Engineer: The target is a universal stress protein from Nitrososphaerota.

Target sequence: MLIKFSLVITLIYFLSINYRYYIMEKIKTILVPMDGSKNSFKALTKAIFLAKKCNSSITALFVLHTAFDNPNMIYIPQTQNELKKVEKFLATAKTQVTKNSIKFKKEIVFGHEAKEIIDFAQKGKFDLIVIGARGRGTIKQMLLGSVSNTIVHSSQVPVLVIK

Starting binder: SDDDEEEKEMFKKKAKLTNALIKLARKLLEEADDISDEEKEKYEKVVDAAEADFKKAAKFVKFFLDGDDDDDDDDDIFEDLFDYLAN

In silico complex, binder last:
Amino acid sequence: MLIKFSLVITLIYFLSINYRYYIMEKIKTILVPMDGSKNSFKALTKAIFLAKKCNSSITALFVLHTAFDNPNMIYIPQTQNELKKVEKFLATAKTQVTKNSIKFKKEIVFGHEAKEIIDFAQKGKFDLIVIGARGRGTIKQMLLGSVSNTIVHSSQVPVLVIK
Amino acid sequence: SDDDEEEKEMFKKKAKLTNALIKLARKLLEEADDISDEEKEKYEKVVDAAEADFKKAAKFVKFFLDGDDDDDDDDDIFEDLFDYLAN
């Protein structure tokens, strides 16, 4: 009996190993929308864990909110001050990611936060979005911010929400 | 795509075989008369652990292959993923 039982258990684990390799190969490009908040860095920490296990790359994405598609928005002094703050926290993100030997890219786009995140993830054929439940641009007393809620319900790319 | 459908069928066949092997492992323990009830209980925990690991892995493969994200699944699929990969 024990020899037959041990063989059966071994076969179960051999069949399961294909599932593990599939999972590890499926998550190769991770998108992390960031706004510099504690929650966005918490999301980055989780993305780093996954990327180490799955040998993935990480792209940090900041969306500069604009209500219109005026390309001259970037030359307004208030916009330039915001971009300076963004570059600072993206540099911190780069340090954390590359310290773990993970390939890092940063991207800045303009538009409506949820829409641009969904479009960027789909166009870039990202395997996973990892995002904080709340951000700087949302009502911080809510369990799930409006941006995160929209992405969860509208994205075709899988979404991991970090609480 | 055709590659996704072939992988889906492959994992479906592997899942059926794995579930059959889990049932066989439990049957071997149930019918064993050369080990104590205490040892049977210990080996049942081994089967339970193997089944739990398989179910976690199969859930993630189904998620990525089907794209099926039913709202009737209250599980936090990614917390299970973190637990699985941490081992």

Analyst: Structures and effects on binding are all model predictions, with no assay behind them.

Engineer: The first mutant carries L81Y and F82L. Binder Leu81 packs on target Leu50, and Phe82 on target Lys46, Phe49, Leu50 and Leu160. What happens?

Analyst: Predicted binding is reduced. Tyr81 adds target Ile23, but Leu82 keeps only Phe49, so the smaller side chain may underfill this mostly hydrophobic patch.

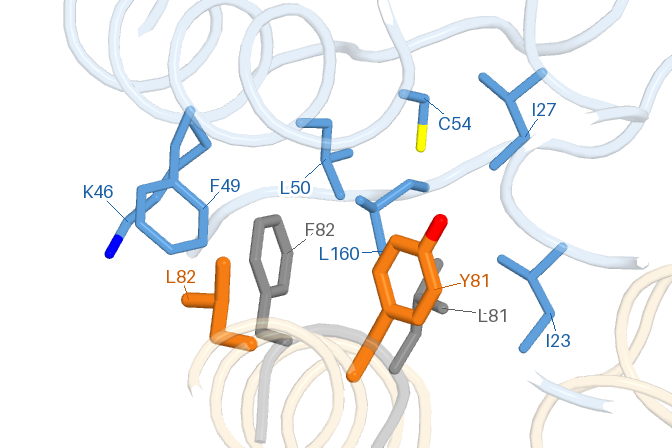
F82L and L81Y, with old side chains gray, new ones orange, and target residues including Ile23, Phe49 and Leu50 blue. Throughout, dashed lines are the polar contacts of just the one model drawn; the text goes by what most predictions agree on, which may be fewer bonds.

Engineer: What about D53S with L81A? Binder Asp53 grazes target Tyr13, and Leu81 sits on target Leu50.

Analyst: The pair is predicted to be deleterious. No reliable pose emerges, so lost packing at position 81 is only a possible cause.

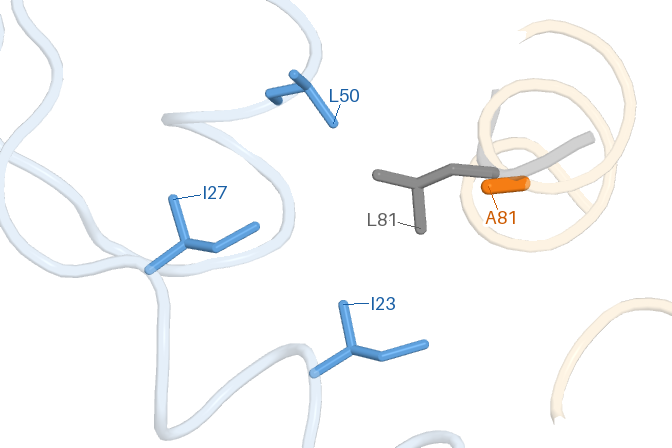
L81A with target Ile23, Ile27 and Leu50.

Engineer: And F11E, L21H and A58G? Binder Phe11 contacts target Asn18, Tyr19 and Tyr22; Leu21 covers target Val8, Leu11 and Ile12; Ala58 meets target Tyr19.

Analyst: Predicted binding is sharply reduced, and the binder cannot be placed with confidence. Polar replacements probably suit these greasy surfaces poorly, and glycine may loosen the helix.

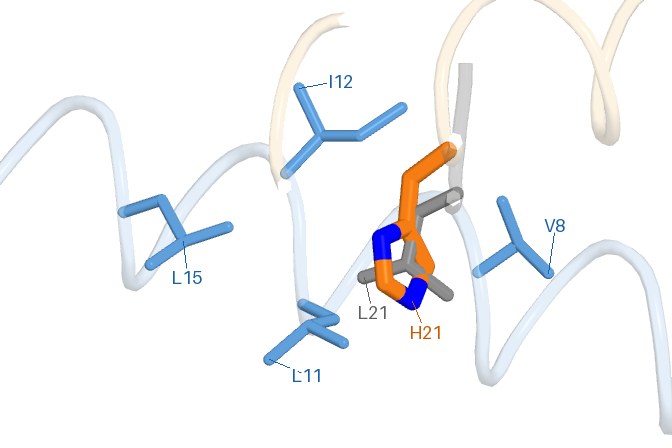
L21H with target Val8, Leu11, Ile12 and Leu15.

Engineer: Take E7K, I22L and D53R. Binder Glu7 brushes target Tyr22, Ile22 packs on target Ile12, and Asp53 skims target Tyr13.

Analyst: These are predicted to be neutral, so the parent sequence stands. All three pack on those same partners, but Arg53 nears the like charge of target Arg20, perhaps offsetting any gain.

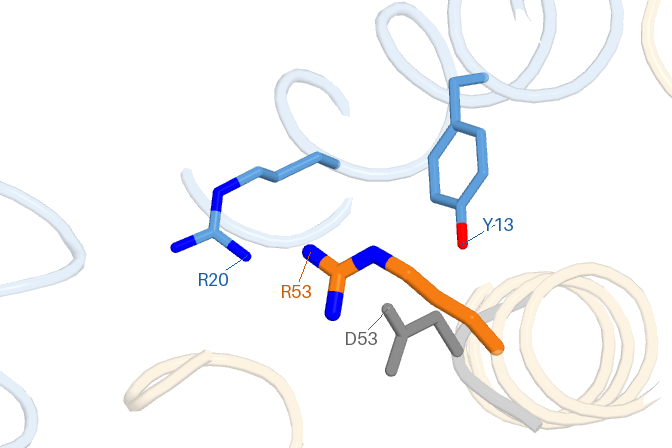
D53R with target Tyr13 and Arg20.

Engineer: How about A57G, V61A and F64L? Binder Ala57 grazes target Tyr19 and Ile23, Val61 packs on both plus target Tyr22, and Phe64 on target Tyr22, Lys26 and Ile27.

Analyst: The trio is predicted to be beneficial and enters the parent sequence. Gly57 still grazes its neighbors, Ala61 gives up Ile23, Leu64 picks it up, and binder Asp53 gains a salt bridge to target Arg20. Smaller side chains may let the helices settle together, though no swap is isolated.

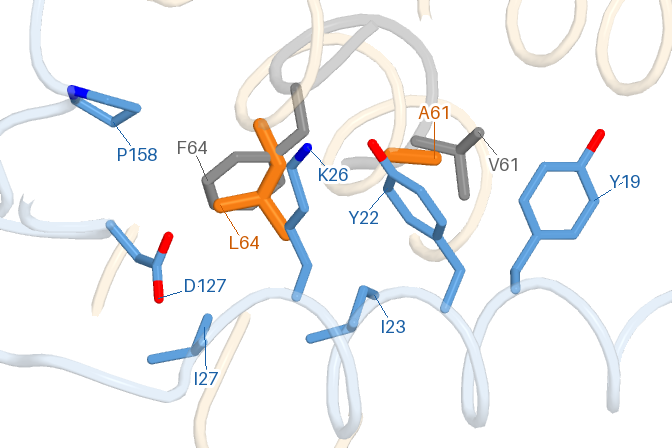
F64L and V61A with target Tyr19, Tyr22, Ile23, Lys26 and Ile27.

Engineer: Then K14R, Y43F and D74P? Binder Lys14 now only skims target Asn18 and Tyr19, Tyr43 packs on target Leu2 and Phe5, and Asp74 has no steady partner.

Analyst: Predicted binding is essentially unchanged, and none is kept. Arg14 packs on Asn18 and Pro74 on target Val161. Phe43 retains both partners, suggesting the hydroxyl matters little.

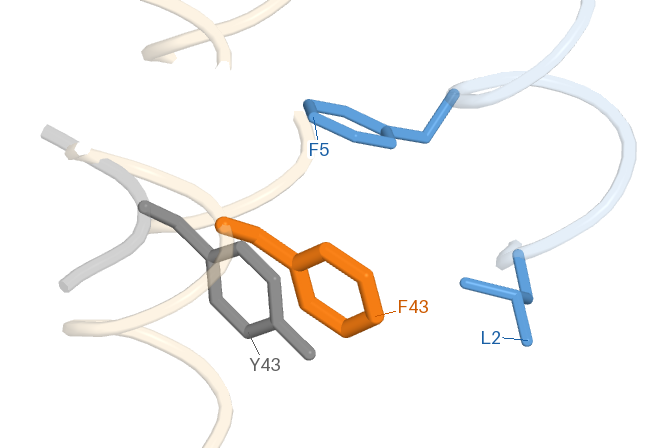
Y43F with target Leu2 and Phe5.

Engineer: What of K14M, D74S and A86N? Binder Lys14 and Asp74 sit as before, and Ala86 brushes target Lys53.

Analyst: Predicted binding is improved, and all three carry forward. Met14 packs on target Asn18 and Tyr19, Ser74 stays free, and Asn86 grazes target Phe49 and Lys53. An uncharged, flexible chain plausibly suits the tyrosine ring, though the credit is shared.

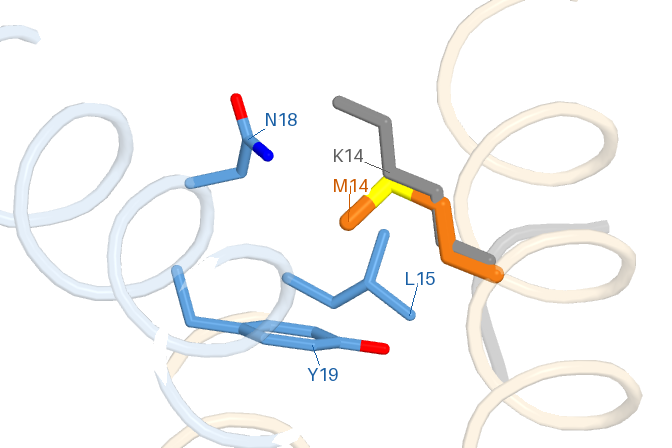
K14M with target Leu15, Asn18 and Tyr19.

Engineer: Consider A49D and D70P. Binder Ala49 lightly touches target Tyr13, while Asp70, in a loop, has no lasting target contact.

Analyst: This mutant is predicted to be beneficial and becomes the parent sequence. Neither new residue holds onto the target, so contacts offer little explanation. Proline might stiffen the loop.

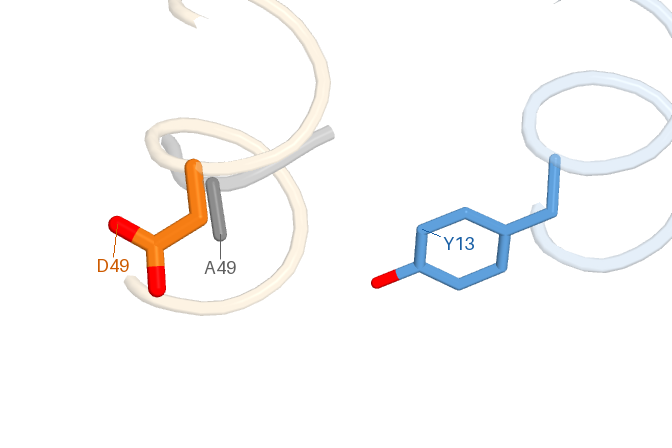
A49D with target Tyr13.

Engineer: And L17R, F60Q and N86V? Binder Leu17 packs on target Leu15, Phe60 grazes target Ile23, and Asn86 grazes target Lys53.

Analyst: The set is predicted to be strongly deleterious, with no trustworthy pose. Arginine and glutamine would face hydrocarbon side chains that cannot replace their hydrogen bonds to water, a plausible cost.

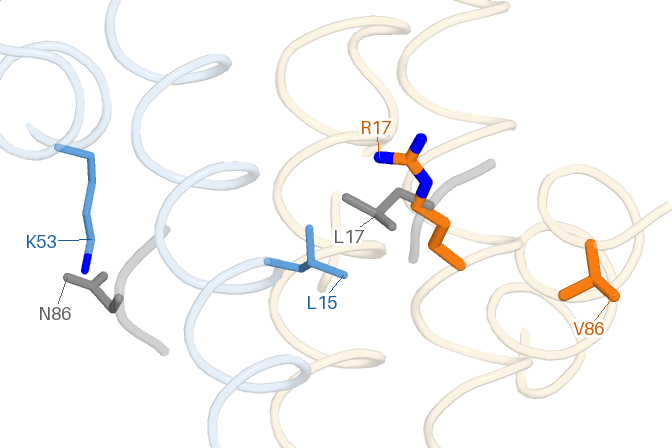
L17R and N86V with target Leu15 and Lys53.

Engineer: How do D53N, A58V and Y84D fare? Binder Asp53 forms the salt bridge with target Arg20, and Ala58 skims target Tyr19. Tyr84 packs on target Arg20 and Ile23, its backbone hydrogen-bonding to Arg20.

Analyst: Predicted binding is greatly reduced. Asn53 hydrogen-bonds to Arg20 and packs on target Tyr13, while Val58 still skims Tyr19. Asp84 takes up a salt bridge with Arg20 but leaves Ile23, so charge pairing may be a poor substitute for the ring's packing.

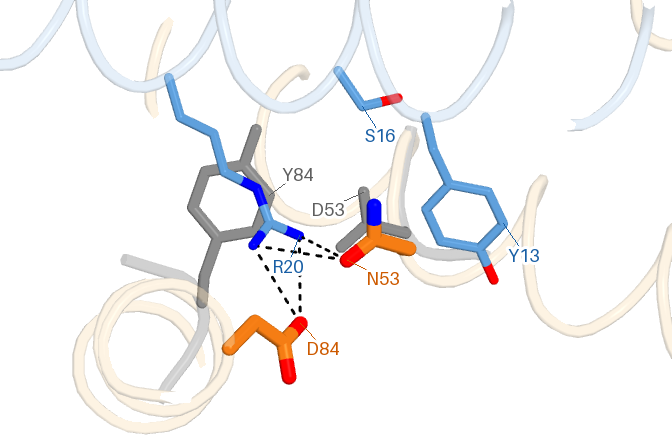
Y84D and D53N with target Tyr13, Ser16 and Arg20, the old binder laid onto the new pose.

Engineer: What about L28D and D53H? Binder Leu28 lies on target Lys4 and Phe5, and Asp53 pairs with target Arg20.

Analyst: They are predicted to be deleterious. Asp28 forms a salt bridge with Lys4 but loses Phe5, and His53 trades Arg20 for target Tyr13 and a hydrogen bond to target Ser16. The new contacts apparently fail to repay the losses.

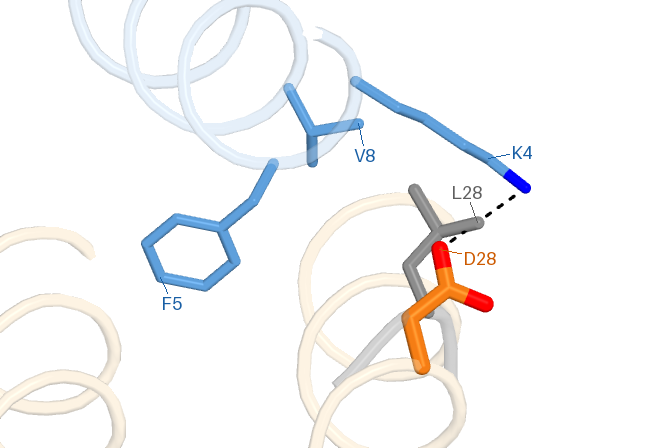
L28D with target Lys4, Phe5 and Val8.

Engineer: Take D4E and L85Y. Binder Asp4 brushes target Lys26. Leu85 packs on target Ile23 and Lys53, with a backbone hydrogen bond to the latter.

Analyst: Predicted binding is much reduced. Glu4 has no steady partner. Tyr85 adds target Met24 and a hydrogen bond to target Arg20's backbone, but loses the bond to Lys53. Binder Phe78 also leaves target Leu50 and Ile162, suggesting the bulkier ring displaces this helix.

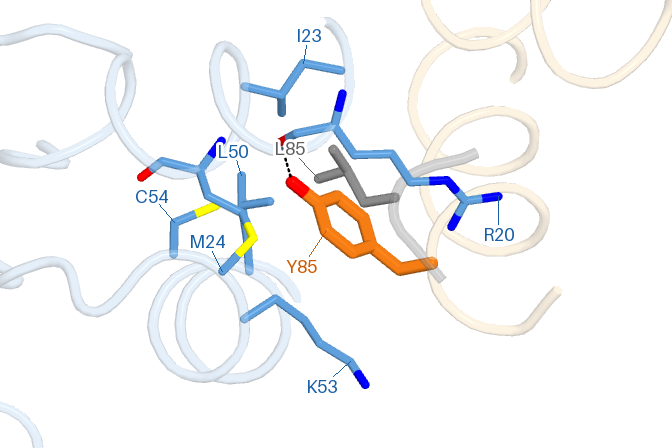
L85Y with target Arg20, Ile23, Met24 and Lys53.

Engineer: And L21R with F63L? Binder Leu21 covers target Val8, Leu11 and Ile12, and Phe63 covers target Leu128, Pro158, Val159 and Leu160.

Analyst: This pair is predicted to be deleterious. Arg21 hydrogen-bonds to Leu11's backbone but loses Val8, and Leu63 merely grazes Pro158. Both hydrophobic patches lose cover, and either could account for the drop.

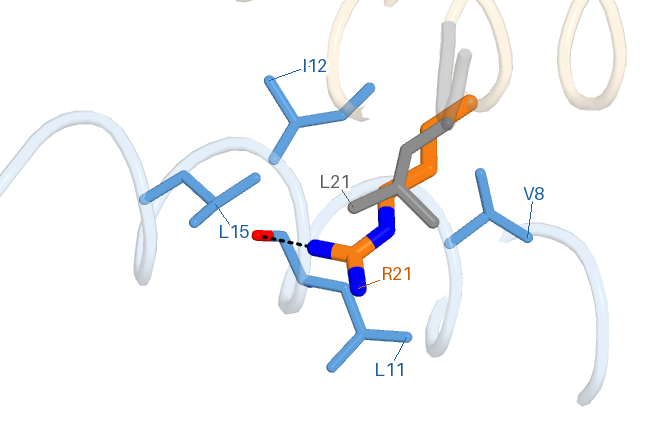
L21R with target Val8, Leu11, Ile12 and Leu15.

Engineer: What of I22T, L29W and G57M? Binder Ile22 skims target Ile12, Leu29 packs on target Phe5, and Gly57 grazes target Tyr19 and Ile23.

Analyst: Predicted binding is severely reduced, and no dependable pose is found. Methionine or tryptophan may crowd the interface, but the cause is uncertain.

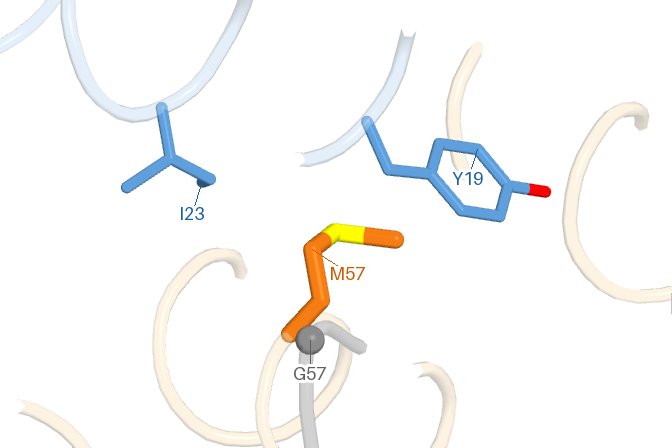
G57M with target Tyr19 and Ile23.

Engineer: How about M14W, G67P and Y84D? Binder Met14 rests on target Tyr19, Gly67 brushes target Gln156 and Pro158, and Tyr84 holds target Arg20 and Ile23.

Analyst: The mutant is predicted to be highly deleterious. Trp14 adds target Leu15 and Pro67 packs on Pro158, but Asp84 has no steady contact. Both Y84D mutants fall steeply, which implicates that swap without isolating it.

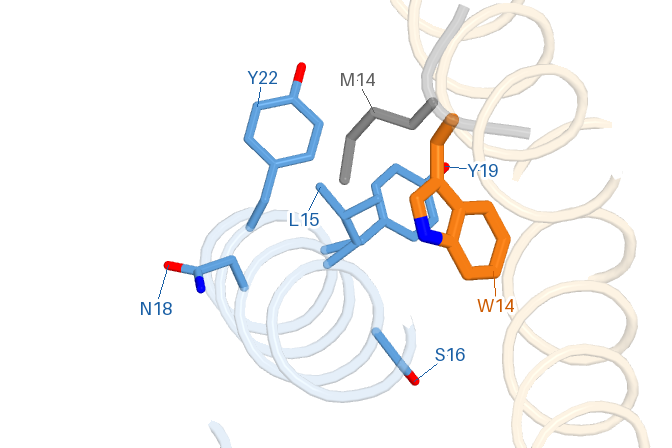
M14W with target Leu15, Asn18, Tyr19 and Tyr22.

Engineer: And V46I with F60V? Binder Val46 packs on target Ile9, and Phe60 only skims target Ile23.

Analyst: Predicted binding is improved, and both join the parent sequence. Ile46 stays on Ile9, Val60 packs on Ile23, and binder Phe11 reaches Ile23 too. These branched side chains may simply fit more snugly.

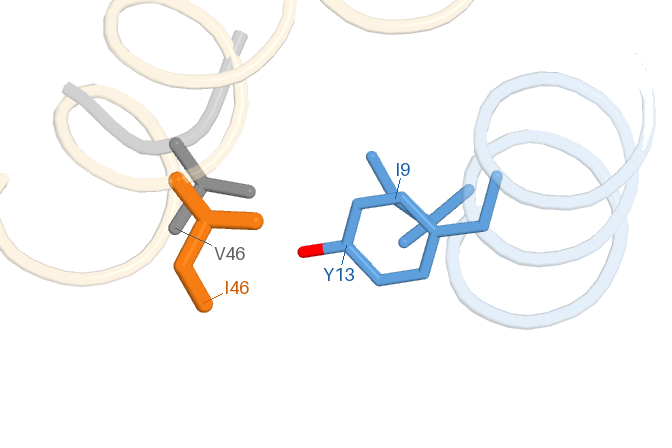
V46I with target Ile9 and Tyr13.

Engineer: Which design is best overall?

Analyst: That mutant, with K14M, V46I, A49D, A57G, F60V, V61A, F64L, D70P, D74S and A86N. Its predicted binding is greatly improved over the start, and its modelled interface is confident.

Final binder: SDDDEEEKEMFKKMAKLTNALIKLARKLLEEADDISDEEKEKYEKIVDDAEADFKKGAKVAKFLLDGDDPDDDSDDIFEDLFDYLNN

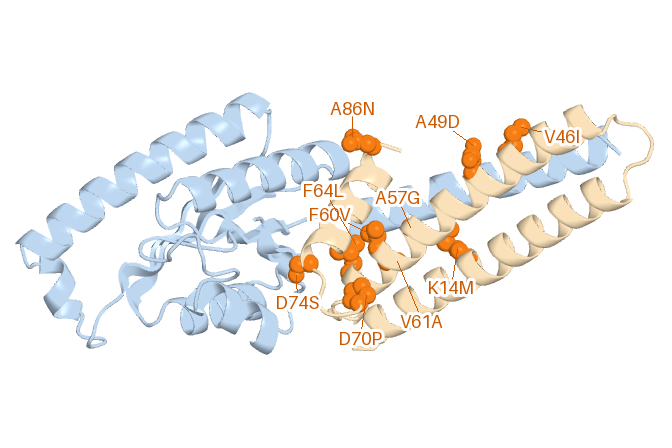
The whole final complex, target pale blue and binder pale orange, with side chains that differ from the start as orange spheres.

Engineer: So what does this target want from a binder?

Analyst: The predictions favor hydrophobic cover along the target's N-terminal helix, from binder Leu17, Leu21, Leu28, Leu29, Ile46 and an aromatic at 43. Around target Tyr19 and Ile23, they favor binder Phe11 and Met14, with compact residues at 57, 60 and 61, and leucine at 64 beside target Ile27.

Binder Phe63, Phe78, Leu81, Phe82 and Leu85 cover a second hydrophobic surface, including target Phe49, Leu50, Cys54, Pro158 and Leu160. Target Arg20 is met by binder Tyr84 and Asp53, while binder Glu7 and Asp75 pair with target Lys26 and Lys163.

The predictions disfavor mutants with polar or charged residues at binder 11, 17, 21 or 28, smaller replacements for the rings at 63, 82 or 84, or extra bulk at 29, 57 or 85, even when new salt bridges or hydrogen bonds appear. Since the swaps come in groups, each single-position preference remains an inference.